Student: The target is a DUF3892 domain-containing protein from Flavobacterium, possibly just one domain of it, and the binder is a nanobody.

Target sequence: MERYYISQVRKDIHGVVTDVMLHFSNSQTLSIIGIKNTAFVIQLINSGNSVYTMIWGYPTWHSGAEVSVVRSADGRSYLRTNRNQNDRDNLDNLFPLQN

Starting nanobody: QVQLVESGGGLVQAGGSLRLSCAVSGRTFNLFLSGWFRQAPGKEREFVATIDSFNIMILYADSVKGRFTISRDTAKNMVFLQMNSLKIEDTALYYCAVSGTIRFNGIMKAEQYQYWGQGTQVTVSS

Co-folded model of the target and the binder:
């Protein structure tokens, strides 16, 4: 199963995710795509691709929550994972980008 | 397209310390894993430690946990192995290895790694 994964996020001063560390998996291997902004990820999802969070849980990486695109009342699109906001696989709870 | 050169091996008494270095050159963008393996004469190459390019995933073989520390210097494209409390059974040729991908069930296996150095000898005497 081919999927994209997000392992890390960068947030602006308002706590909104602006950039992610993006990965690709073909069900056997995981690779780095690189740092991508939110608009790129929104385009991936809108084009029919699956994007999930992923989390490190010794001794392996685990698939997390599905990432979806939502529209705010002002018509802007942003990324969200649904479920409990305290879950560590929630997009908002991933490790920060370390650049 | 990726070259690795290990250094820092040598002869050391049991209980001593050594620090191995691996210089990584060539097309180093998108490397995901950097690790160390070792091979004693007449034995198969065995996993020692690995670290990802984000310093989030760090794994050690059970035999070296608490004694060895893997680290990276991204700016210099260097991988290090700090070896403390060395034992005679740590005697081996130590190899640096890197890969641009991770196999989900094989990150401790040599086949996971695409590029290998020539090795640096570590000899621990009593």
């Amino acid at each position: 199963m081919e999927r994209y994964y997000i392992s890390q996020v960068r947030k602006d001063i308002h706590g909104v995710v602006t950039d992610v560390m993006l990965h690709f998996s073909n069900s056997q291997t995981l690779s780095i795509i690189g740092i991508k902004n939110t608009a790129f990820v929104i385009q991936l999802i809108n084009s029919g691709n699956s994007v999930y969070t992923m989390i490190w849980g010794y001794p392996t990486w685990h698939s997390g929550a599905e990432v979806s695109v939502v529209r705010s009342a002002d018509g802007r699109s942003y990324l969200r994972t649904n479920r409990n906001q305290n879950d560590r696989d929630n997009l908002d709870n991933l490790f920060p980008l370390q650049n | 397209q990726v070259q690795l050169v290990e250094s820092g091996g040598g002869l050391v008494q049991a209980g001593g310390s050594l620090r191995l270095s691996c210089a990584v050159s060539g097309r180093t963008f998108n490397l995901f894993l950097s690790g160390w393996f070792r091979q004693a004469p007449g034995k198969e190459r065995e996993f020692v430690a690995t670290i990802d390019s984000f310093n989030i995933m760090i794994l050690y073989a059970d035999s070296v946990k608490g004694r060895f520390t893997i680290s990276r210097d991204t700016a210099k494209n260097m991988v290090f192995l700090q070896m403390n409390s060395l034992k005679i059974e740590d005697t081996a040729l130590y190899y640096c290895a890197v890969s641009g991908t991770i196999r989900f069930n094989g990150i401790m296996k040599a086949e996971q790694y695409q590029y290998w150095g020539q090795g640096t000898q570590v000899t621990v005497s009593s």

Where is the site?

Tutor: It spans several target strands and neighbouring loops, met by all three binding loops, CDR1 to CDR3. Numbering runs sequentially along each chain, without an antibody scheme. Every structure and outcome here is computed rather than measured.

Student: The binder's Asn105, in CDR3, has no steady target contact. Is Asn105→Asp predicted to hold the target more firmly than the starting design, our running best?

Tutor: No, about as firmly, so it is set aside. Aspartate only grazes target Thr60, and its charge apparently adds little.

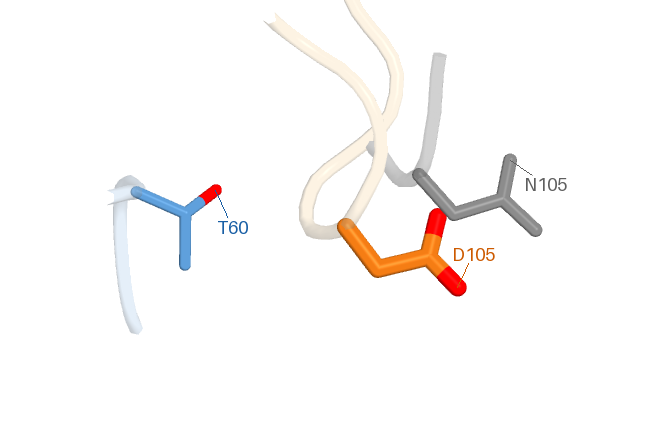
Asn105→Asp beside target Thr60, with the old side chain gray, the new one orange and target residues blue. Throughout, dashed lines are the polar contacts of just the one model drawn; the description keeps to bonds found in a majority of the models.

Student: Ile102, in CDR3, forms a backbone hydrogen bond with target Leu30. Should Ile102→Gln bind worse?

Tutor: Yes, it is predicted to, and no reliable pose emerges. Glutamine has the same backbone groups, so its polar side chain probably suits these greasy surroundings poorly.

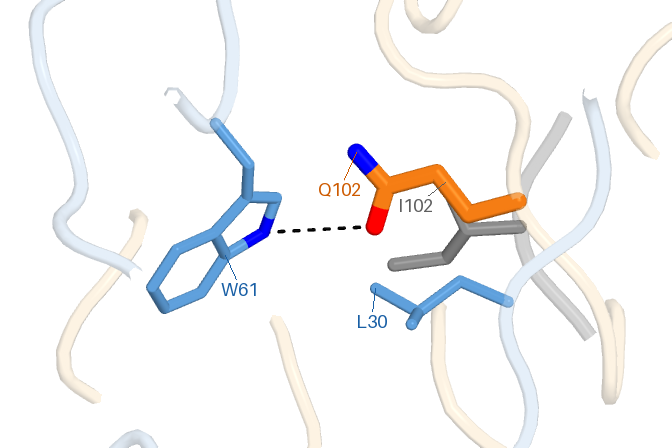
Ile102→Gln with target Leu30 and Trp61.

Student: Gln112, also in CDR3, has no steady contact. How would Gln112→Asp change engagement?

Tutor: It strengthens predicted engagement, and this variant becomes the running best. Aspartate makes no steady contact either, but binder Thr101 and Ile102 now pack against target Thr29 and Leu30, and binder Asn30 hydrogen-bonds to target Ile32's backbone. The effect is presumably indirect.

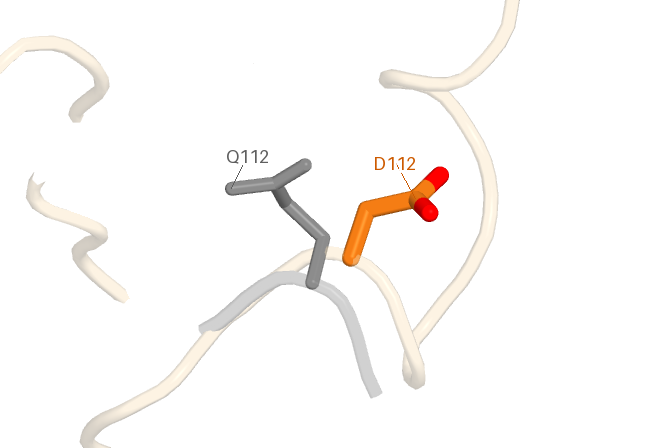
Gln112→Asp, with no target residue near enough to draw.

Student: Leu59, in CDR2, rests against target Trp56, Tyr58 and Pro59. Does Leu59→Met weaken or strengthen the grip?

Tutor: Neither in the prediction, so leucine stays. Methionine, similarly hydrophobic, covers the same residues.

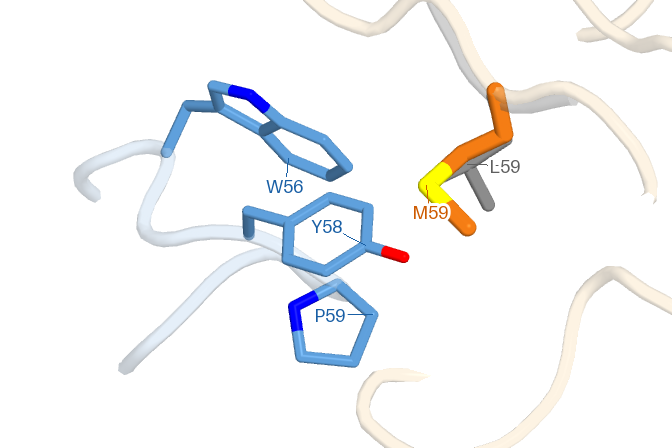
Leu59→Met with target Trp56, Tyr58 and Pro59.

Student: Met57, in CDR2, lies against target Trp56 and Trp61. Does Met57→Tyr leave the target bound more firmly?

Tutor: No, the modelled hold is about equal, and methionine stays. Tyrosine meets both tryptophans, which seem to accept either a ring or a flexible chain.

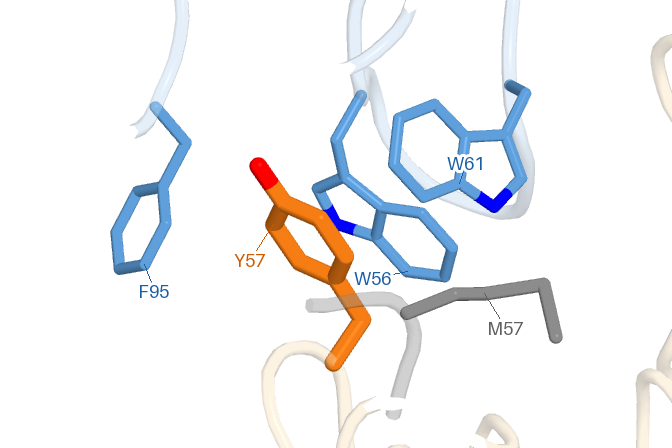
Met57→Tyr with target Trp56, Trp61 and Phe95.

Student: Met57 touches those tryptophans, while Ile102 now contacts target Leu30 and Trp61. Should Met57→Leu with Ile102→Gln bind worse than the running best?

Tutor: Yes, far worse by prediction, with no dependable pose. Glutamine already hurt alone, making it a suspect, but leucine's share is unknown.

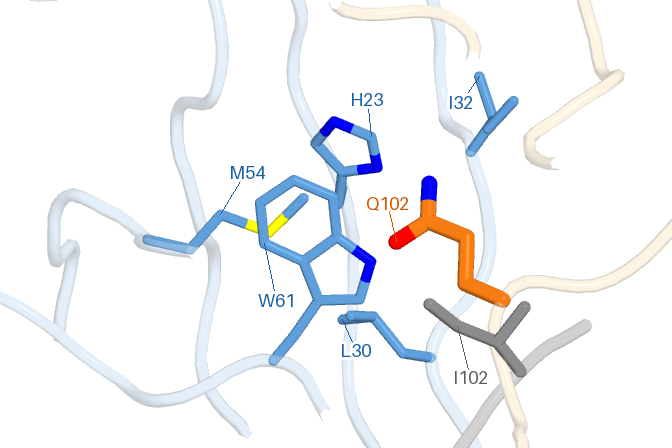
Ile102→Gln with target His23, Leu30, Ile32, Met54 and Trp61.

Student: Phe54, in CDR2, nestles against target Gln8, Met21, His23 and Ile32. What would Phe54→Gly do to engagement?

Tutor: It weakens computed engagement. Glycine merely brushes target Gln8 and Gln98, probably leaving bare the patch that the ring covered.

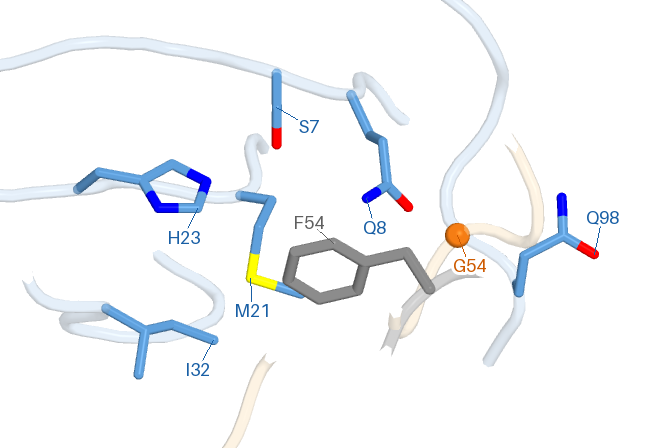
Phe54→Gly with target Gln8, Met21, His23, Ile32 and Gln98.

Student: Near Phe54 on that patch, binder Ile56 touches target Gln8, Trp56, Trp61 and Phe95. What do Phe54→Trp and Ile56→Pro together do to the grip?

Tutor: They weaken the predicted grip. The new tryptophan keeps target Met21 and Ile32 and makes a backbone hydrogen bond with Gln8, but loses His23. Proline only skims target Gln98. Lost packing is a plausible cause, though neither mutation can be singled out.

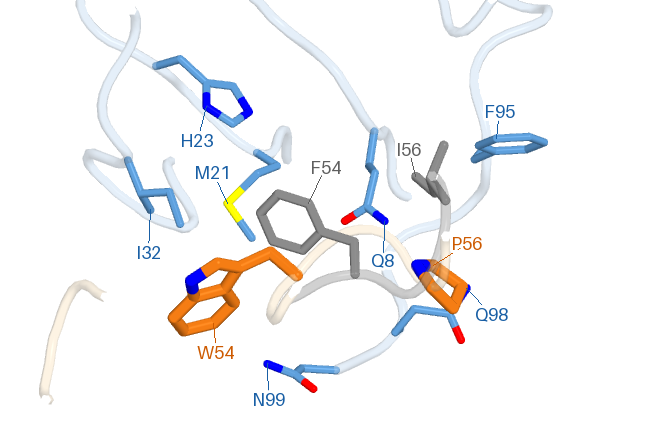
Phe54→Trp and Ile56→Pro with target Gln8, Met21, His23, Ile32, Phe95 and Gln98.

Student: Asp52, in CDR2, makes only glancing contact with target Trp61. Does Asp52→Trp give a firmer hold?

Tutor: No, the predicted hold is much weaker, and no trustworthy pose appears. There may be too little room for a longer side chain.

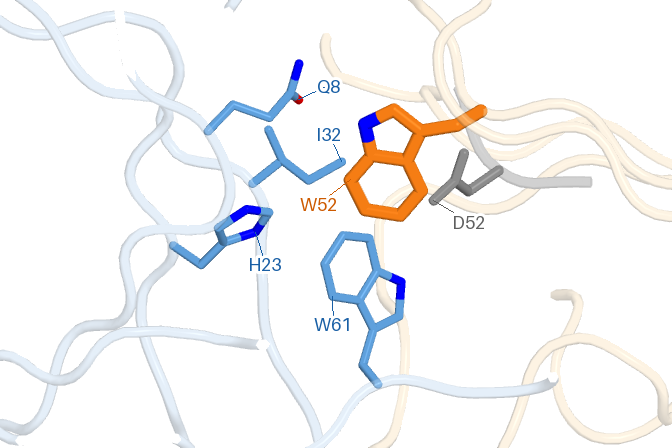
Asp52→Trp with target Gln8, His23, Ile32 and Trp61.

Student: Back to Leu59, against target Trp56, Tyr58 and Pro59. Should Leu59→Tyr bind worse?

Tutor: No, it is expected to bind about the same, and leucine stays. Tyrosine packs against target Tyr58 alone, suggesting that this position is forgiving.

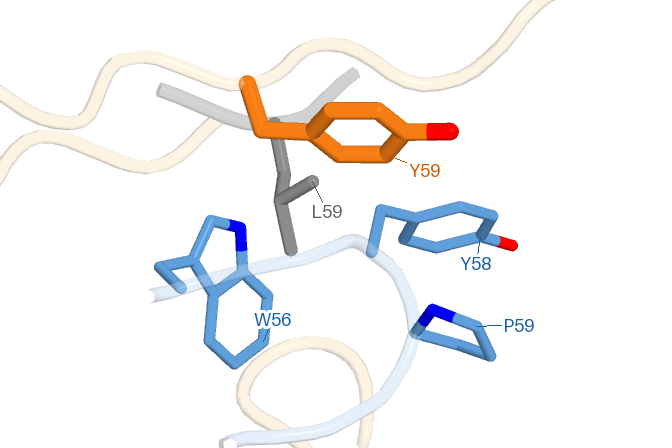
Leu59→Tyr with target Trp56, Tyr58 and Pro59.

Student: In CDR3, Arg103 grazes target Gln28 and Thr29, and Phe104 sits against target Tyr5, Leu30, Trp61 and His62. How would Arg103→Tyr with Phe104→Met change engagement?

Tutor: Modelled engagement weakens. Tyrosine meets target Thr29, while methionine shifts to Gln28 and Thr29, forming a backbone hydrogen bond with Gln28. Leaving the largely aromatic pocket may be costly, but the mutations are not separated.

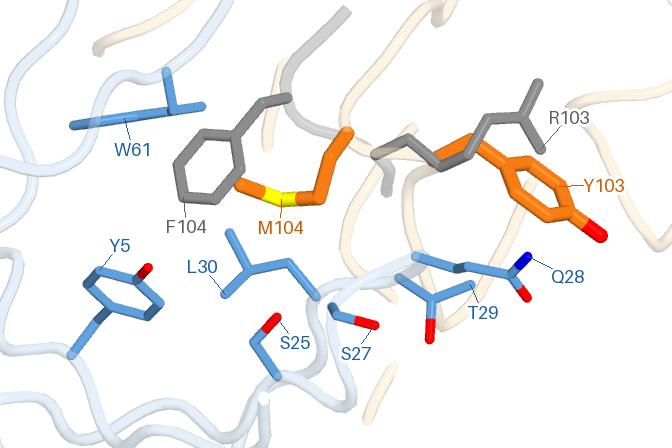
Arg103→Tyr and Phe104→Met with target Tyr5, Gln28, Thr29, Leu30 and Trp61.

Student: Phe32, in CDR1, lies across target His23, Leu30, Ser31 and Ile32. Does Phe32→Ser loosen or tighten the grip?

Tutor: It greatly loosens the predicted grip, leaving no convincing pose. Small, polar serine probably cannot replace a broad hydrophobic ring on these strands.

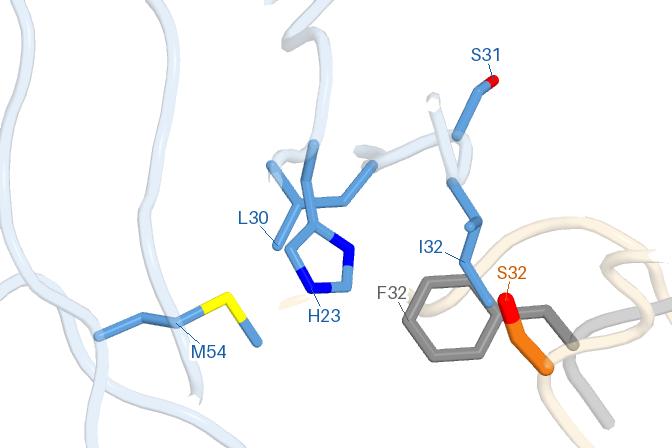
Phe32→Ser with target His23, Leu30, Ser31, Ile32 and Met54.

Student: Ile56 contacts target Gln8, Trp56, Trp61 and Phe95. Is the target held more firmly with Ile56→Tyr?

Tutor: No, about as firmly in the prediction, so isoleucine stays. Tyrosine keeps target Gln8 and Phe95 and hydrogen-bonds to Gln98 and Pro96's backbone, but leaves both tryptophans. The gains and losses may cancel.

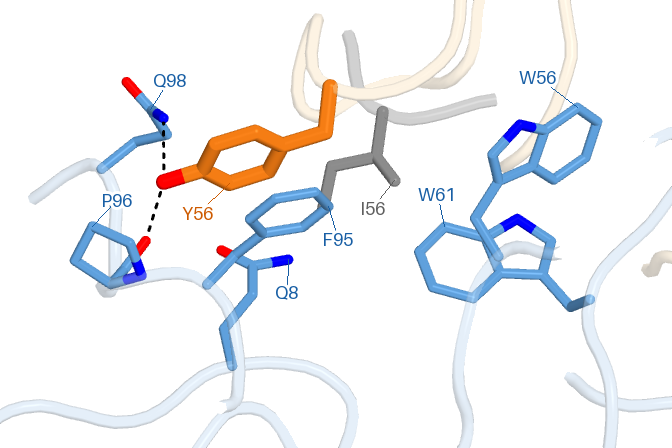
Ile56→Tyr with target Gln8, Trp56, Trp61, Phe95, Pro96 and Gln98.

Student: Met108, in CDR3, has no steady contact. Should Met108→Gly bind worse?

Tutor: No, computed binding is about the same, and methionine stays. Glycine makes no steady contact either, so this side chain seems to contribute little.

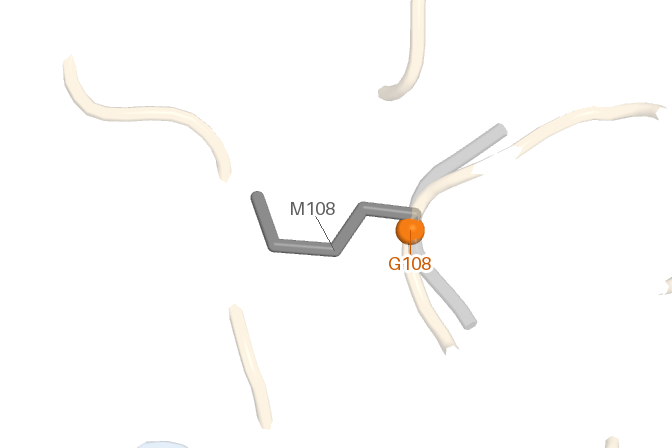
Met108→Gly, with no target residue near enough to draw.

Student: Phe29, in CDR1, has no steady contact, while Phe104 touches target Tyr5, Leu30, Trp61 and His62. How would Phe29→Ser with Phe104→Leu change engagement?

Tutor: Predicted engagement strengthens greatly, making this the running best. Serine has no steady contact. Leucine keeps the pocket, adds target Ser63 and forms a backbone hydrogen bond with target Gln28. Binder Asn105 now hydrogen-bonds to the backbones of target Trp61 and Ser63.

Methionine also bonded to Gln28 but left the pocket, so perhaps compact, branched leucine lets the loop manage both. Still, neither mutation appears alone, and the credit belongs to the pair.

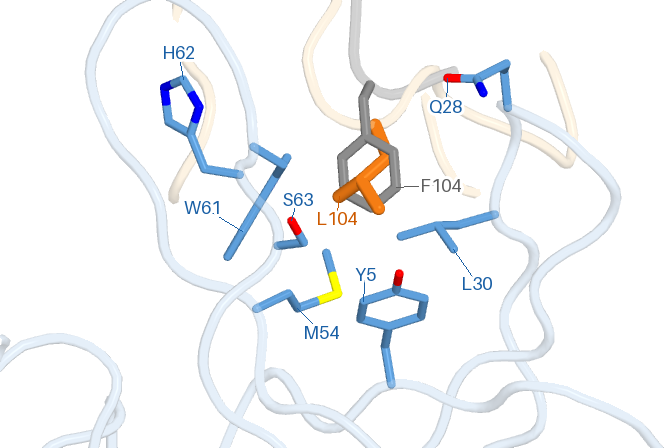
Phe104→Leu with target Tyr5, Gln28, Leu30, Trp61, His62 and Ser63.

Student: Ile107, in CDR3, rests on target Pro59 and Thr60. Does Ile107→Gly weaken or strengthen the grip?

Tutor: Neither, the modelled grip is essentially unchanged, and isoleucine stays. Glycine loses those contacts, which appear dispensable.

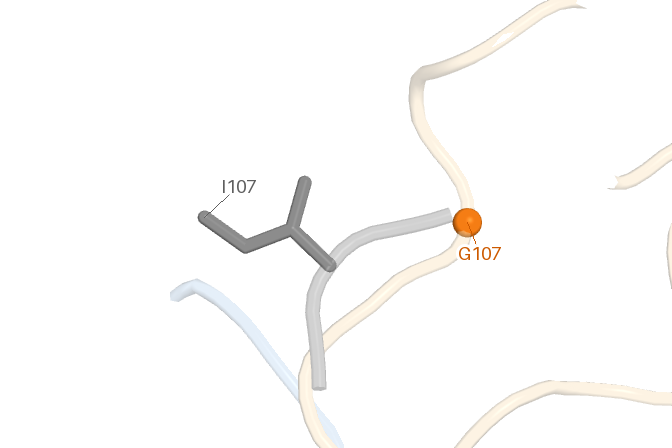
Ile107→Gly, with the old binder laid onto the new pose and no target residue near enough to draw.

Student: Asp52 now hydrogen-bonds to target Trp61. Does Asp52→Glu leave the target bound more firmly?

Tutor: No, far less firmly by prediction. Glutamate makes no steady contact, while binder Phe32 loses target Leu30 and Ser31, and binder Phe54 loses target His23. The charge is unchanged, so length is the likely problem, consistent with the tryptophan result.

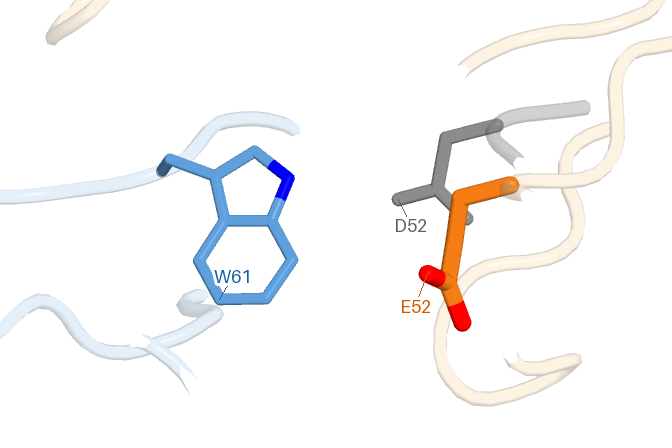
Asp52→Glu with target Trp61.

Student: Which design is best overall?

Tutor: The one carrying Phe29→Ser, Phe104→Leu and Gln112→Asp. It is predicted to bind far better than the start, with moderate confidence in its interface.

Final sequence: QVQLVESGGGLVQAGGSLRLSCAVSGRTSNLFLSGWFRQAPGKEREFVATIDSFNIMILYADSVKGRFTISRDTAKNMVFLQMNSLKIEDTALYYCAVSGTIRLNGIMKAEDYQYWGQGTQVTVSS

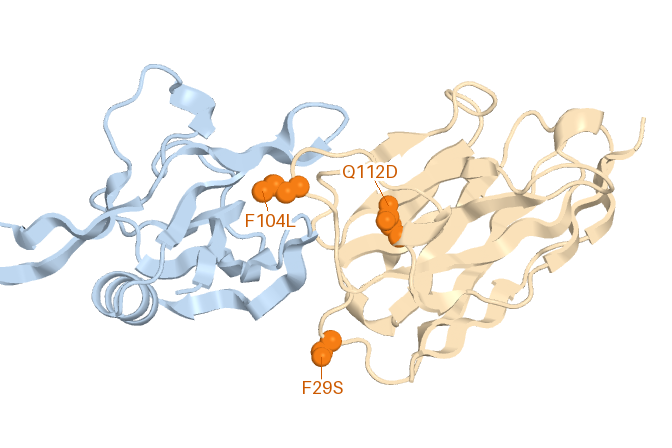
The final complex, with the target pale blue, the binder pale orange and side chains that differ from the start as orange spheres.

Student: So what does this target want from a binder?

Tutor: The predictions favor phenylalanine at binder positions 32 and 54, covering the strands around target His23 and Ile32, and a short aspartate at 52 beside target Trp61. In CDR3 they favor hydrophobic Ile102 at target Leu30, and Leu104, paired with Ser29, in the pocket by target Tyr5 and Trp61. Backbone hydrogen bonds accompany that packing, and Asp112 appears to help indirectly.

Binder positions 56, 57 and 59 accept aliphatic side chains or tyrosine, while 107 and 108 tolerate glycine. The predictions disfavor tiny residues at 32 or 54, longer ones at 52, glutamine at 102, and the pairs Trp54 with Pro56 and Tyr103 with Met104.